Side-chain changes in a minibinder against a Pseudomonas head-to-tail stopper

The binder covered an exposed strand edge near the N-terminus of the Pseudomonas head-to-tail stopper protein, together with a neighbouring, largely hydrophobic sheet surface. A strand of this 68-residue minibinder paired with the edge, while its first helix lay across the sheet. All structures and binding effects described here were computed, and none should be taken as an experimental finding.

Target sequence: MAEYGLATWDENGVQQIGPASFTLRTVFSTLVTFSGAATGTGASQTFSVPGVNPQNCTAVVVPIGPYTTDQHILVQYEPEILTDQIRVWRGHRTAFEGQFGTGTQRLIVSRFK

Starting binder sequence: DRELLRVIAELLTELIAQLEDGENPEEVIEAFEERFKEAFKEYAPPDVKSIRAYVNHKGRTFKIEAKN

Structure prediction before any mutation:
Amino acid sequence: MAEYGLATWDENGVQQIGPASFTLRTVFSTLVTFSGAATGTGASQTFSVPGVNPQNCTAVVVPIGPYTTDQHILVQYEPEILTDQIRVWRGHRTAFEGQFGTGTQRLIVSRFK
Amino acid sequence: DRELLRVIAELLTELIAQLEDGENPEEVIEAFEERFKEAFKEYAPPDVKSIRAYVNHKGRTFKIEAKN
Repeated sequence: MAEYGLATWDENGVQQIGPASFTLRTVFSTLVTFSGAATGTGASQTFSVPGVNPQNCTAVVVPIGPYTTDQHILVQYEPEILTDQIRVWRGHRTAFEGQFGTGTQRLIVSRFK
Repeated sequence: DRELLRVIAELLTELIAQLEDGENPEEVIEAFEERFKEAFKEYAPPDVKSIRAYVNHKGRTFKIEAKN
């Protein structure tokens, strides 16, 4: 089980945020694959993740495995946090056509405690 | 404010993904530290003078710090 914490201090050394009040817990992990010609705009996949919303979690999509060249993954997929679901876009939601990635990346969703 | 915490949470979640994928922990934590310090410098509000992240992986705890 992966848990992570964060603490901050002000100029007087007073702790403002501590590990007990800021903890991340991984609640969802999956592989996301987009394949085929990069001709669709707005292509996305949606994953049900009960309990998430834009205020209580963060999501990232990262390439997996070793790279032999950077050319294979030019555009990281973009997660969008919704109520009880994560939508993963093949490119940036406002990206120009042709700025789409291909292949498999990992979606990780962490909730704030 | 909330920008710092959001950016750091994204970096931590990315680190989690890299560790779960079996990447070399020492290499990925070292790279994270650079990004963490850069994010702190860019996004820290004036009243936040230092930050520390605690990362637990396979029973080991790593501490990564940045100061303004």

Each step mutated the current lead, initially the starting design, and was judged against it.

The first step was K49S, in the binder's strand. K49 had paired through its backbone with target W9 and rested against target D10 and E11. The predicted outcome was essentially no change in affinity. The variant could not be placed on the target with confidence, so this was weak evidence about the lysine's role, and the lead was unchanged.

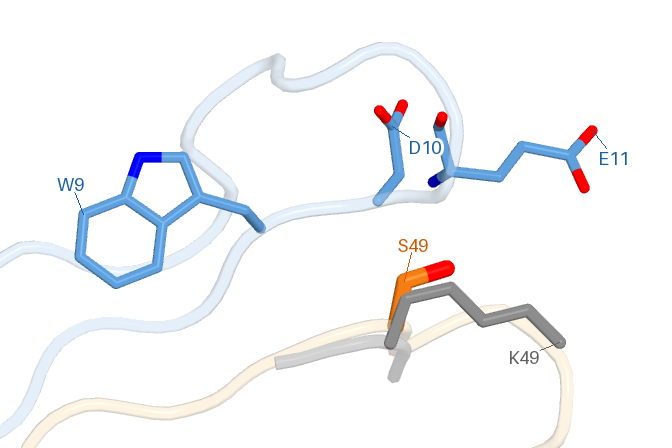
K49S beside target W9, D10 and E11, with the old side chain in gray, the new one in orange and target residues in blue. Dashes in these pictures mark polar contacts in a single prediction; some don't hold up in repeat predictions, and the text doesn't count them.

Next came Q18H, in the first helix, where the glutamine had made no consistent contact. The variant was predicted to bind far better and became the current lead. H18 packed against target V62 and Y67 and hydrogen-bonded to the backbone of target G65. An imidazole offers both a flat packing face and polar nitrogens, which probably suited this mixture of side chains and exposed loop backbone.

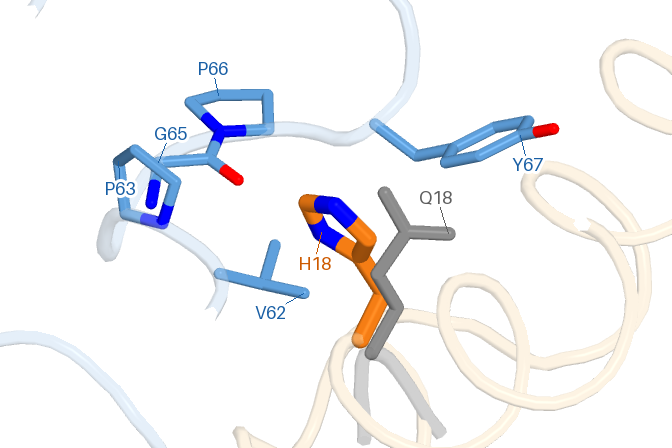
Q18H with target V62, P63, G65, P66 and Y67.

K49E/Y54R changed two strand positions. K49 had lain by target W9, D10 and E11. Y54 had packed on target E3, Y4, G5 and P19, with hydrogen bonds to target T23 and the G5 backbone. The computed verdict was a roughly equivalent binder, and the lead stayed. E49 kept the lysine's contacts, whereas R54 kept only the backbone bond. Strand pairing survived, but the contacts did not explain why the lost packing cost so little.

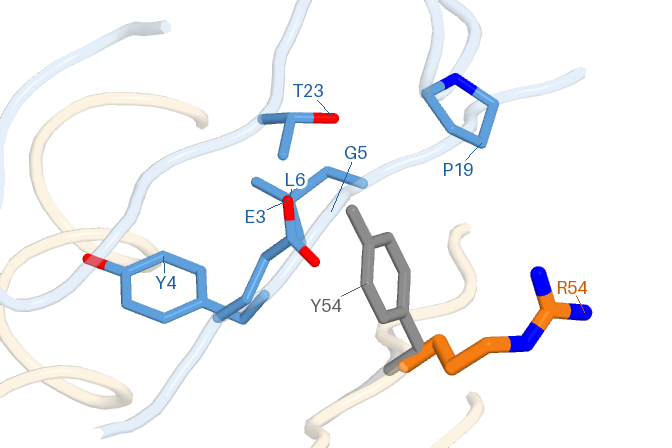
Y54R with target E3, Y4, G5, L6, P19 and T23.

A9T/Y54F combined a mutation in the first helix, where A9 had touched target F22, with removal of the hydroxyl by which Y54 had bonded to target T23. In this variant the modelled interaction was strengthened, and both mutations were carried forward. T9 packed on target L24 and T58, while F54 kept the ring's packing and lay against target T23. Either could have improved the nonpolar fit, and this step could not separate them.

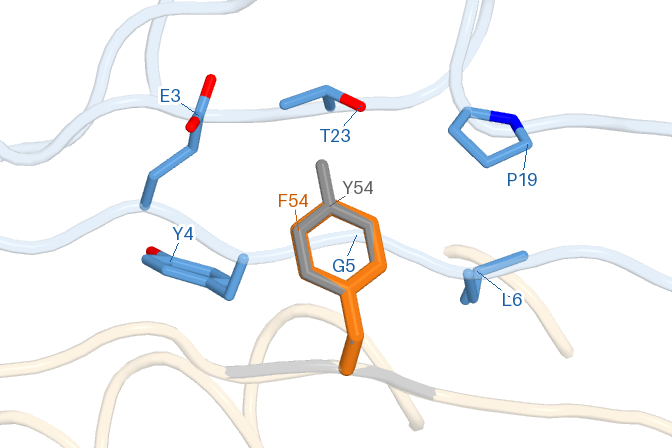
Y54F with target E3, Y4, G5, L6, P19 and T23.

F32L replaced a ring in the binder's second helix that had packed on target Y67. The predicted outcome was a loss of affinity, and the mutation was dropped. L32 scarcely reached Y67, and binder V28 and R35 also lost interactions with that residue. Leucine was probably too short, and lacked the flat face, to support the tyrosine.

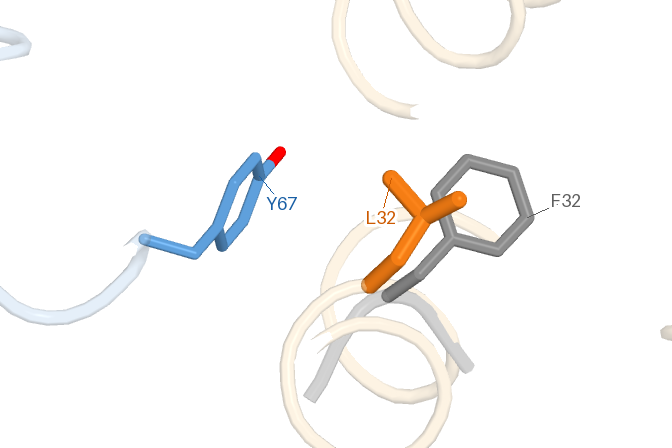
F32L beside target Y67.

F32Y instead added a hydroxyl to the ring that met target Y67. This variant was predicted to bind better and became the current lead. Y32 still packed on Y67, although binder E23, V28 and A31 lost their contacts there, and binder I51 gained one with target L6. Together with the leucine result, this suggested a preference for an aromatic ring. The hydroxyl had no evident partner on the target, so its advantage remained unexplained.

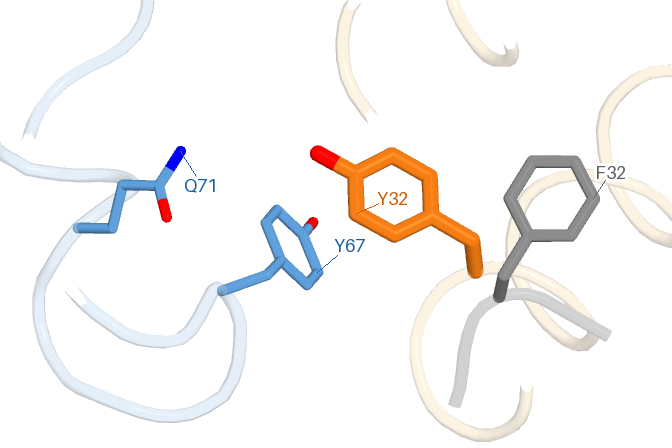
F32Y with target Y67 and Q71.

The following step was T13V/S50L. In the first helix, T13 had hydrogen-bonded to target Y4 and packed on target Y4, V60 and I108, while S50 had paired with the target W9 backbone. The computed verdict was a severely impaired binder, which was discarded. V13 kept the packing without the hydrogen bond, L50 added packing on W9, and binder T9 lost its contacts. Removing the threonine hydroxyl may have left a polar partner unsatisfied, but the leucine could also have been responsible.

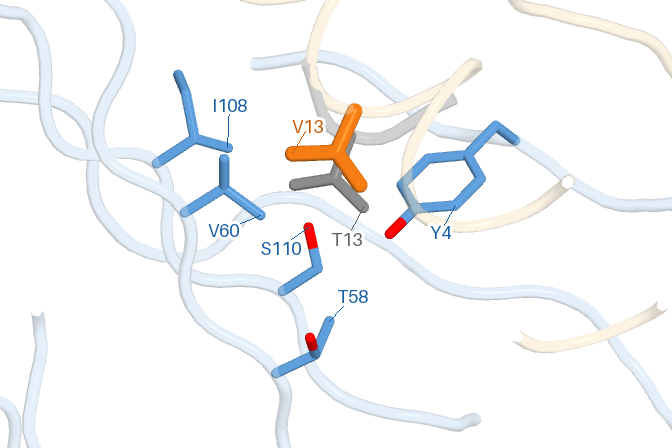
T13V with target Y4, T58, V60, I108 and S110.

H18E altered a histidine that by then packed on target V62, P66 and Y67 and hydrogen-bonded to target Q71 and the G65 backbone. The modelled interaction was greatly weakened, so H18 stayed. Like the original glutamine, E18 found no lasting contact. Glutamate has no ring and cannot donate a hydrogen bond to a backbone carbonyl, so the site appeared to need histidine's shape and bonding pattern rather than polarity alone.

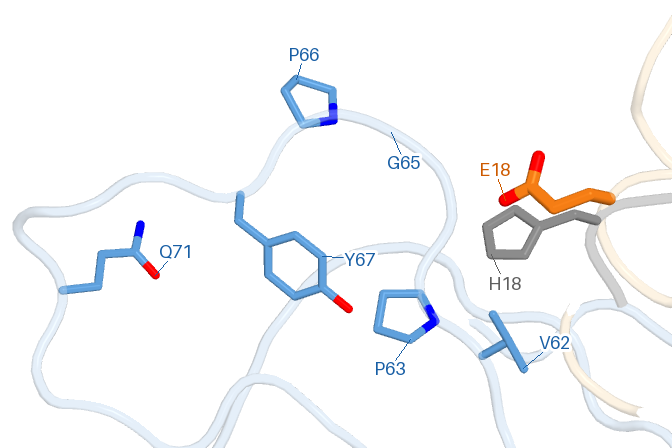
H18E with target V62, P63, G65, P66, Y67 and Q71.

E14L/D21M made two acidic positions in the first helix hydrophobic. E14 had packed on target V60 and V62, and D21 had formed a salt bridge with target R106. The predicted outcome was a large loss of affinity, and neither mutation was kept. No reliable bound arrangement emerged. Methionine cannot form the salt bridge, which offered a plausible explanation, but the blame could not be assigned to either mutation.

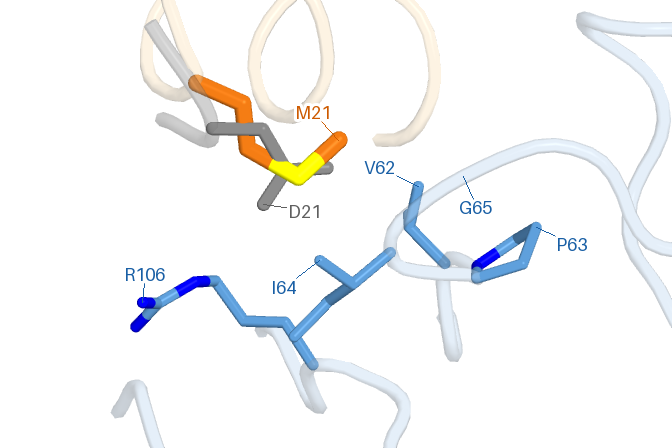
D21M with target V62, P63, I64, G65 and R106.

In R35K/I51V, the second-helix arginine had packed on target Y67, and the strand isoleucine on target L6 and T8. The variant was predicted to bind worse and was set aside. Both replacements kept those partners, and K35 added a hydrogen bond to Y67. The smaller side chains may have covered less surface, although the contacts revealed no clear defect in either.

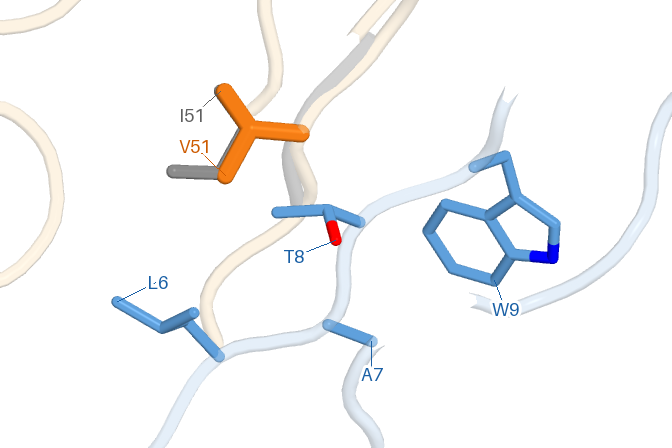
I51V with target L6, A7, T8 and W9.

E23N changed a binder loop residue that had only grazed target G65, P66 and Y67. The computed verdict was an impaired binder, so E23 remained. N23 hydrogen-bonded to the G65 backbone, but binder H18 lost its own bond there, and binder R35 lost its packing on Y67. The asparagine may have competed with the histidine, trading an established interaction for a less useful one.

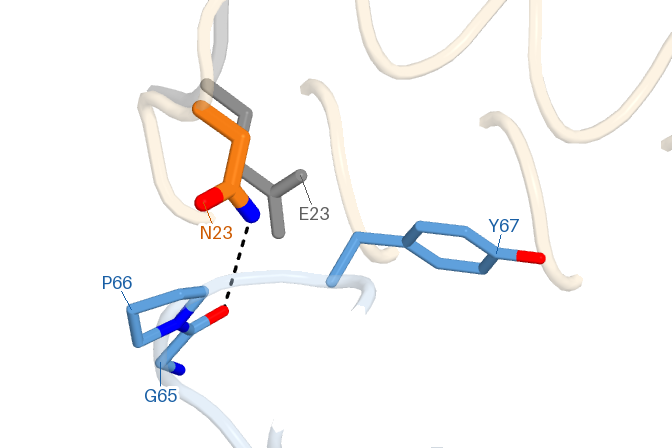
E23N with target G65, P66 and Y67.

F54Y restored the hydroxyl to a ring that had packed on target E3, Y4, G5 and P19. The modelled interaction was weakened, and F54 was retained. Y54 kept only the backbone bond to G5, and binder T9 and I51 each lost some packing. This isolated a preference for phenylalanine over tyrosine in the current lead. Tyrosine had packed well here earlier, however, so its fit probably depended on the rest of the interface.

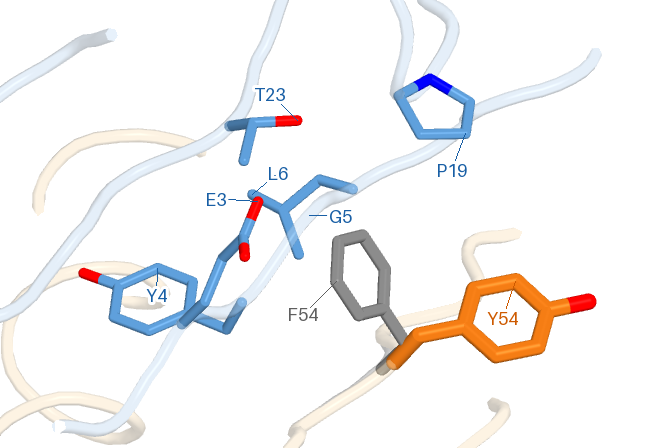
F54Y with target E3, Y4, G5, L6, P19 and T23.

K49Y put an aromatic ring where lysine had paired with target W9 and touched target D10 and E11. The predicted outcome was a loss of affinity, and the lead stood. Y49 kept the same contacts, but the first helix rearranged its own, with binder T9 trading target T58 for Y4 and F22. Since serine and glutamate had seemed tolerated, the latter in a double mutant, bulk was a likelier cause than lost positive charge.

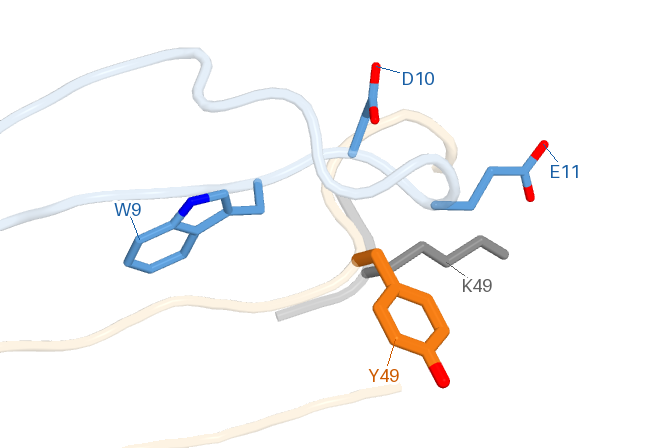
K49Y with target W9, D10 and E11.

E20A shortened a first-helix residue that had hydrogen-bonded to target S29 and packed on target R106 and I108. The variant was predicted to bind worse and was not kept. A20 touched only R106, and contacts shifted further along the helix. Glutamate probably contributed both reach and a hydrogen-bond acceptor, and its charge may have suited the nearby arginine.

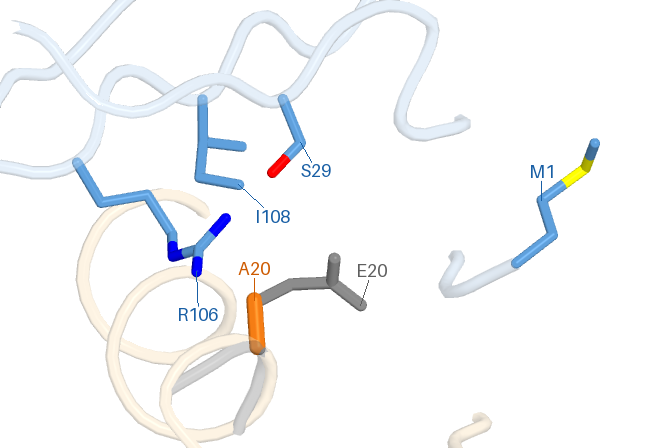
E20A with target M1, S29, R106 and I108.

V48E introduced a charge in the loop before the binder's strand, where valine had packed on target T8. The computed verdict was a much poorer binder, and V48 stayed. E48 hydrogen-bonded to T8 and touched target Q16, but binder D47 lost its backbone bond to Q16. The new contacts may not have repaid the cost of stripping water from a carboxylate at a position suited to nonpolar packing.

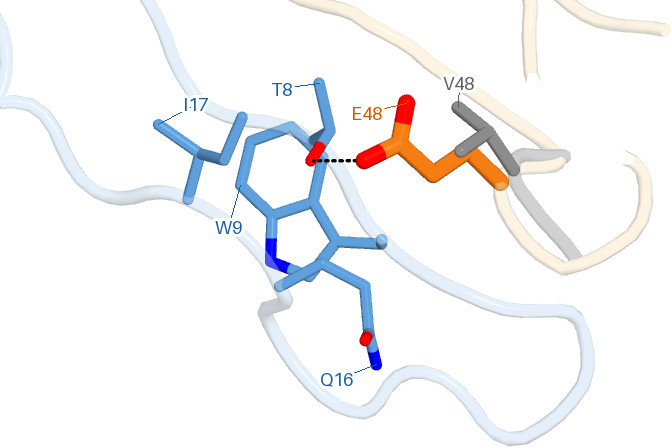
V48E with target T8, W9, Q16 and I17.

L12F enlarged a first-helix residue that had packed on target Y4. The modelled interaction was greatly weakened, and the mutation was rejected. F12 still met Y4, but binder T13 lost its packing there, binder T9 left target L24, and binder F54 left target E3. The rigid ring probably crowded a region shared by the binder's helix and strand.

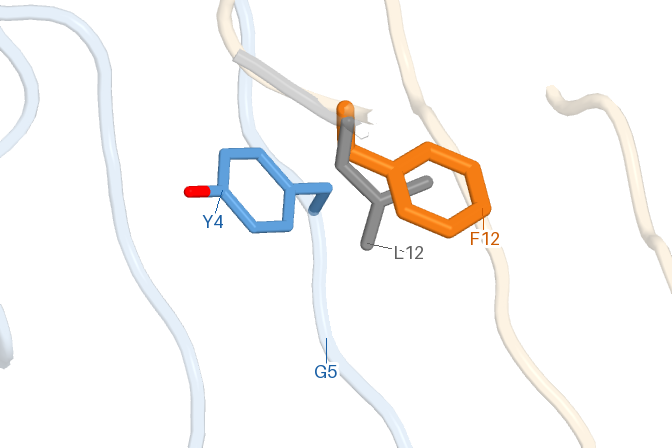
L12F with target Y4 and G5.

The best design overall was the lead established by F32Y, carrying A9T/Q18H/F32Y/Y54F. It was predicted to bind far better than the starting design, with a confidently modelled interface.

Final binder sequence: DRELLRVITELLTELIAHLEDGENPEEVIEAYEERFKEAFKEYAPPDVKSIRAFVNHKGRTFKIEAKN

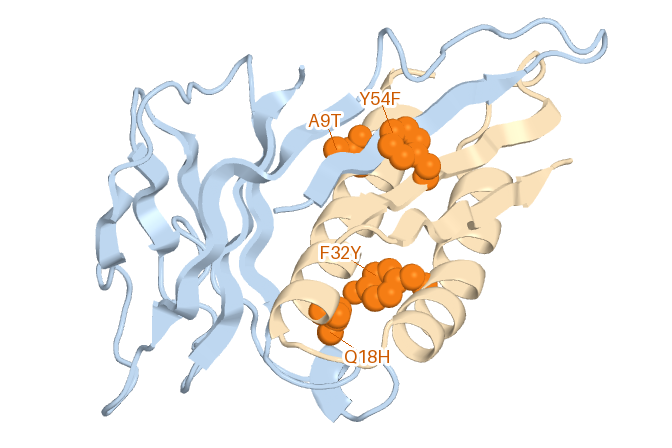
The final complex, with the target in pale blue, the binder in pale orange and side chains that differ from the start as orange spheres.

Taken together, the predictions favored a binder that paired its strand with the backbone of target E3, G5, A7 and W9, with phenylalanine at binder position 54 and nonpolar V48 and, less certainly, I51 alongside. At the target loop around G65 and Y67, they favored histidine at binder position 18, the source of the largest gain, and an aromatic ring at 32, preferably tyrosine. Against target Y4 they favored leucine at binder position 12, and near target S29 and R106, glutamate at 20. The hydroxyl of binder T13 and the salt bridge of binder D21 also seemed worth keeping, though both were tested only in double mutants. The predictions argued against bulky rings at binder positions 12 and 49, glutamate at 18 or 48, and a new hydrogen bond from 23 that displaced the histidine's.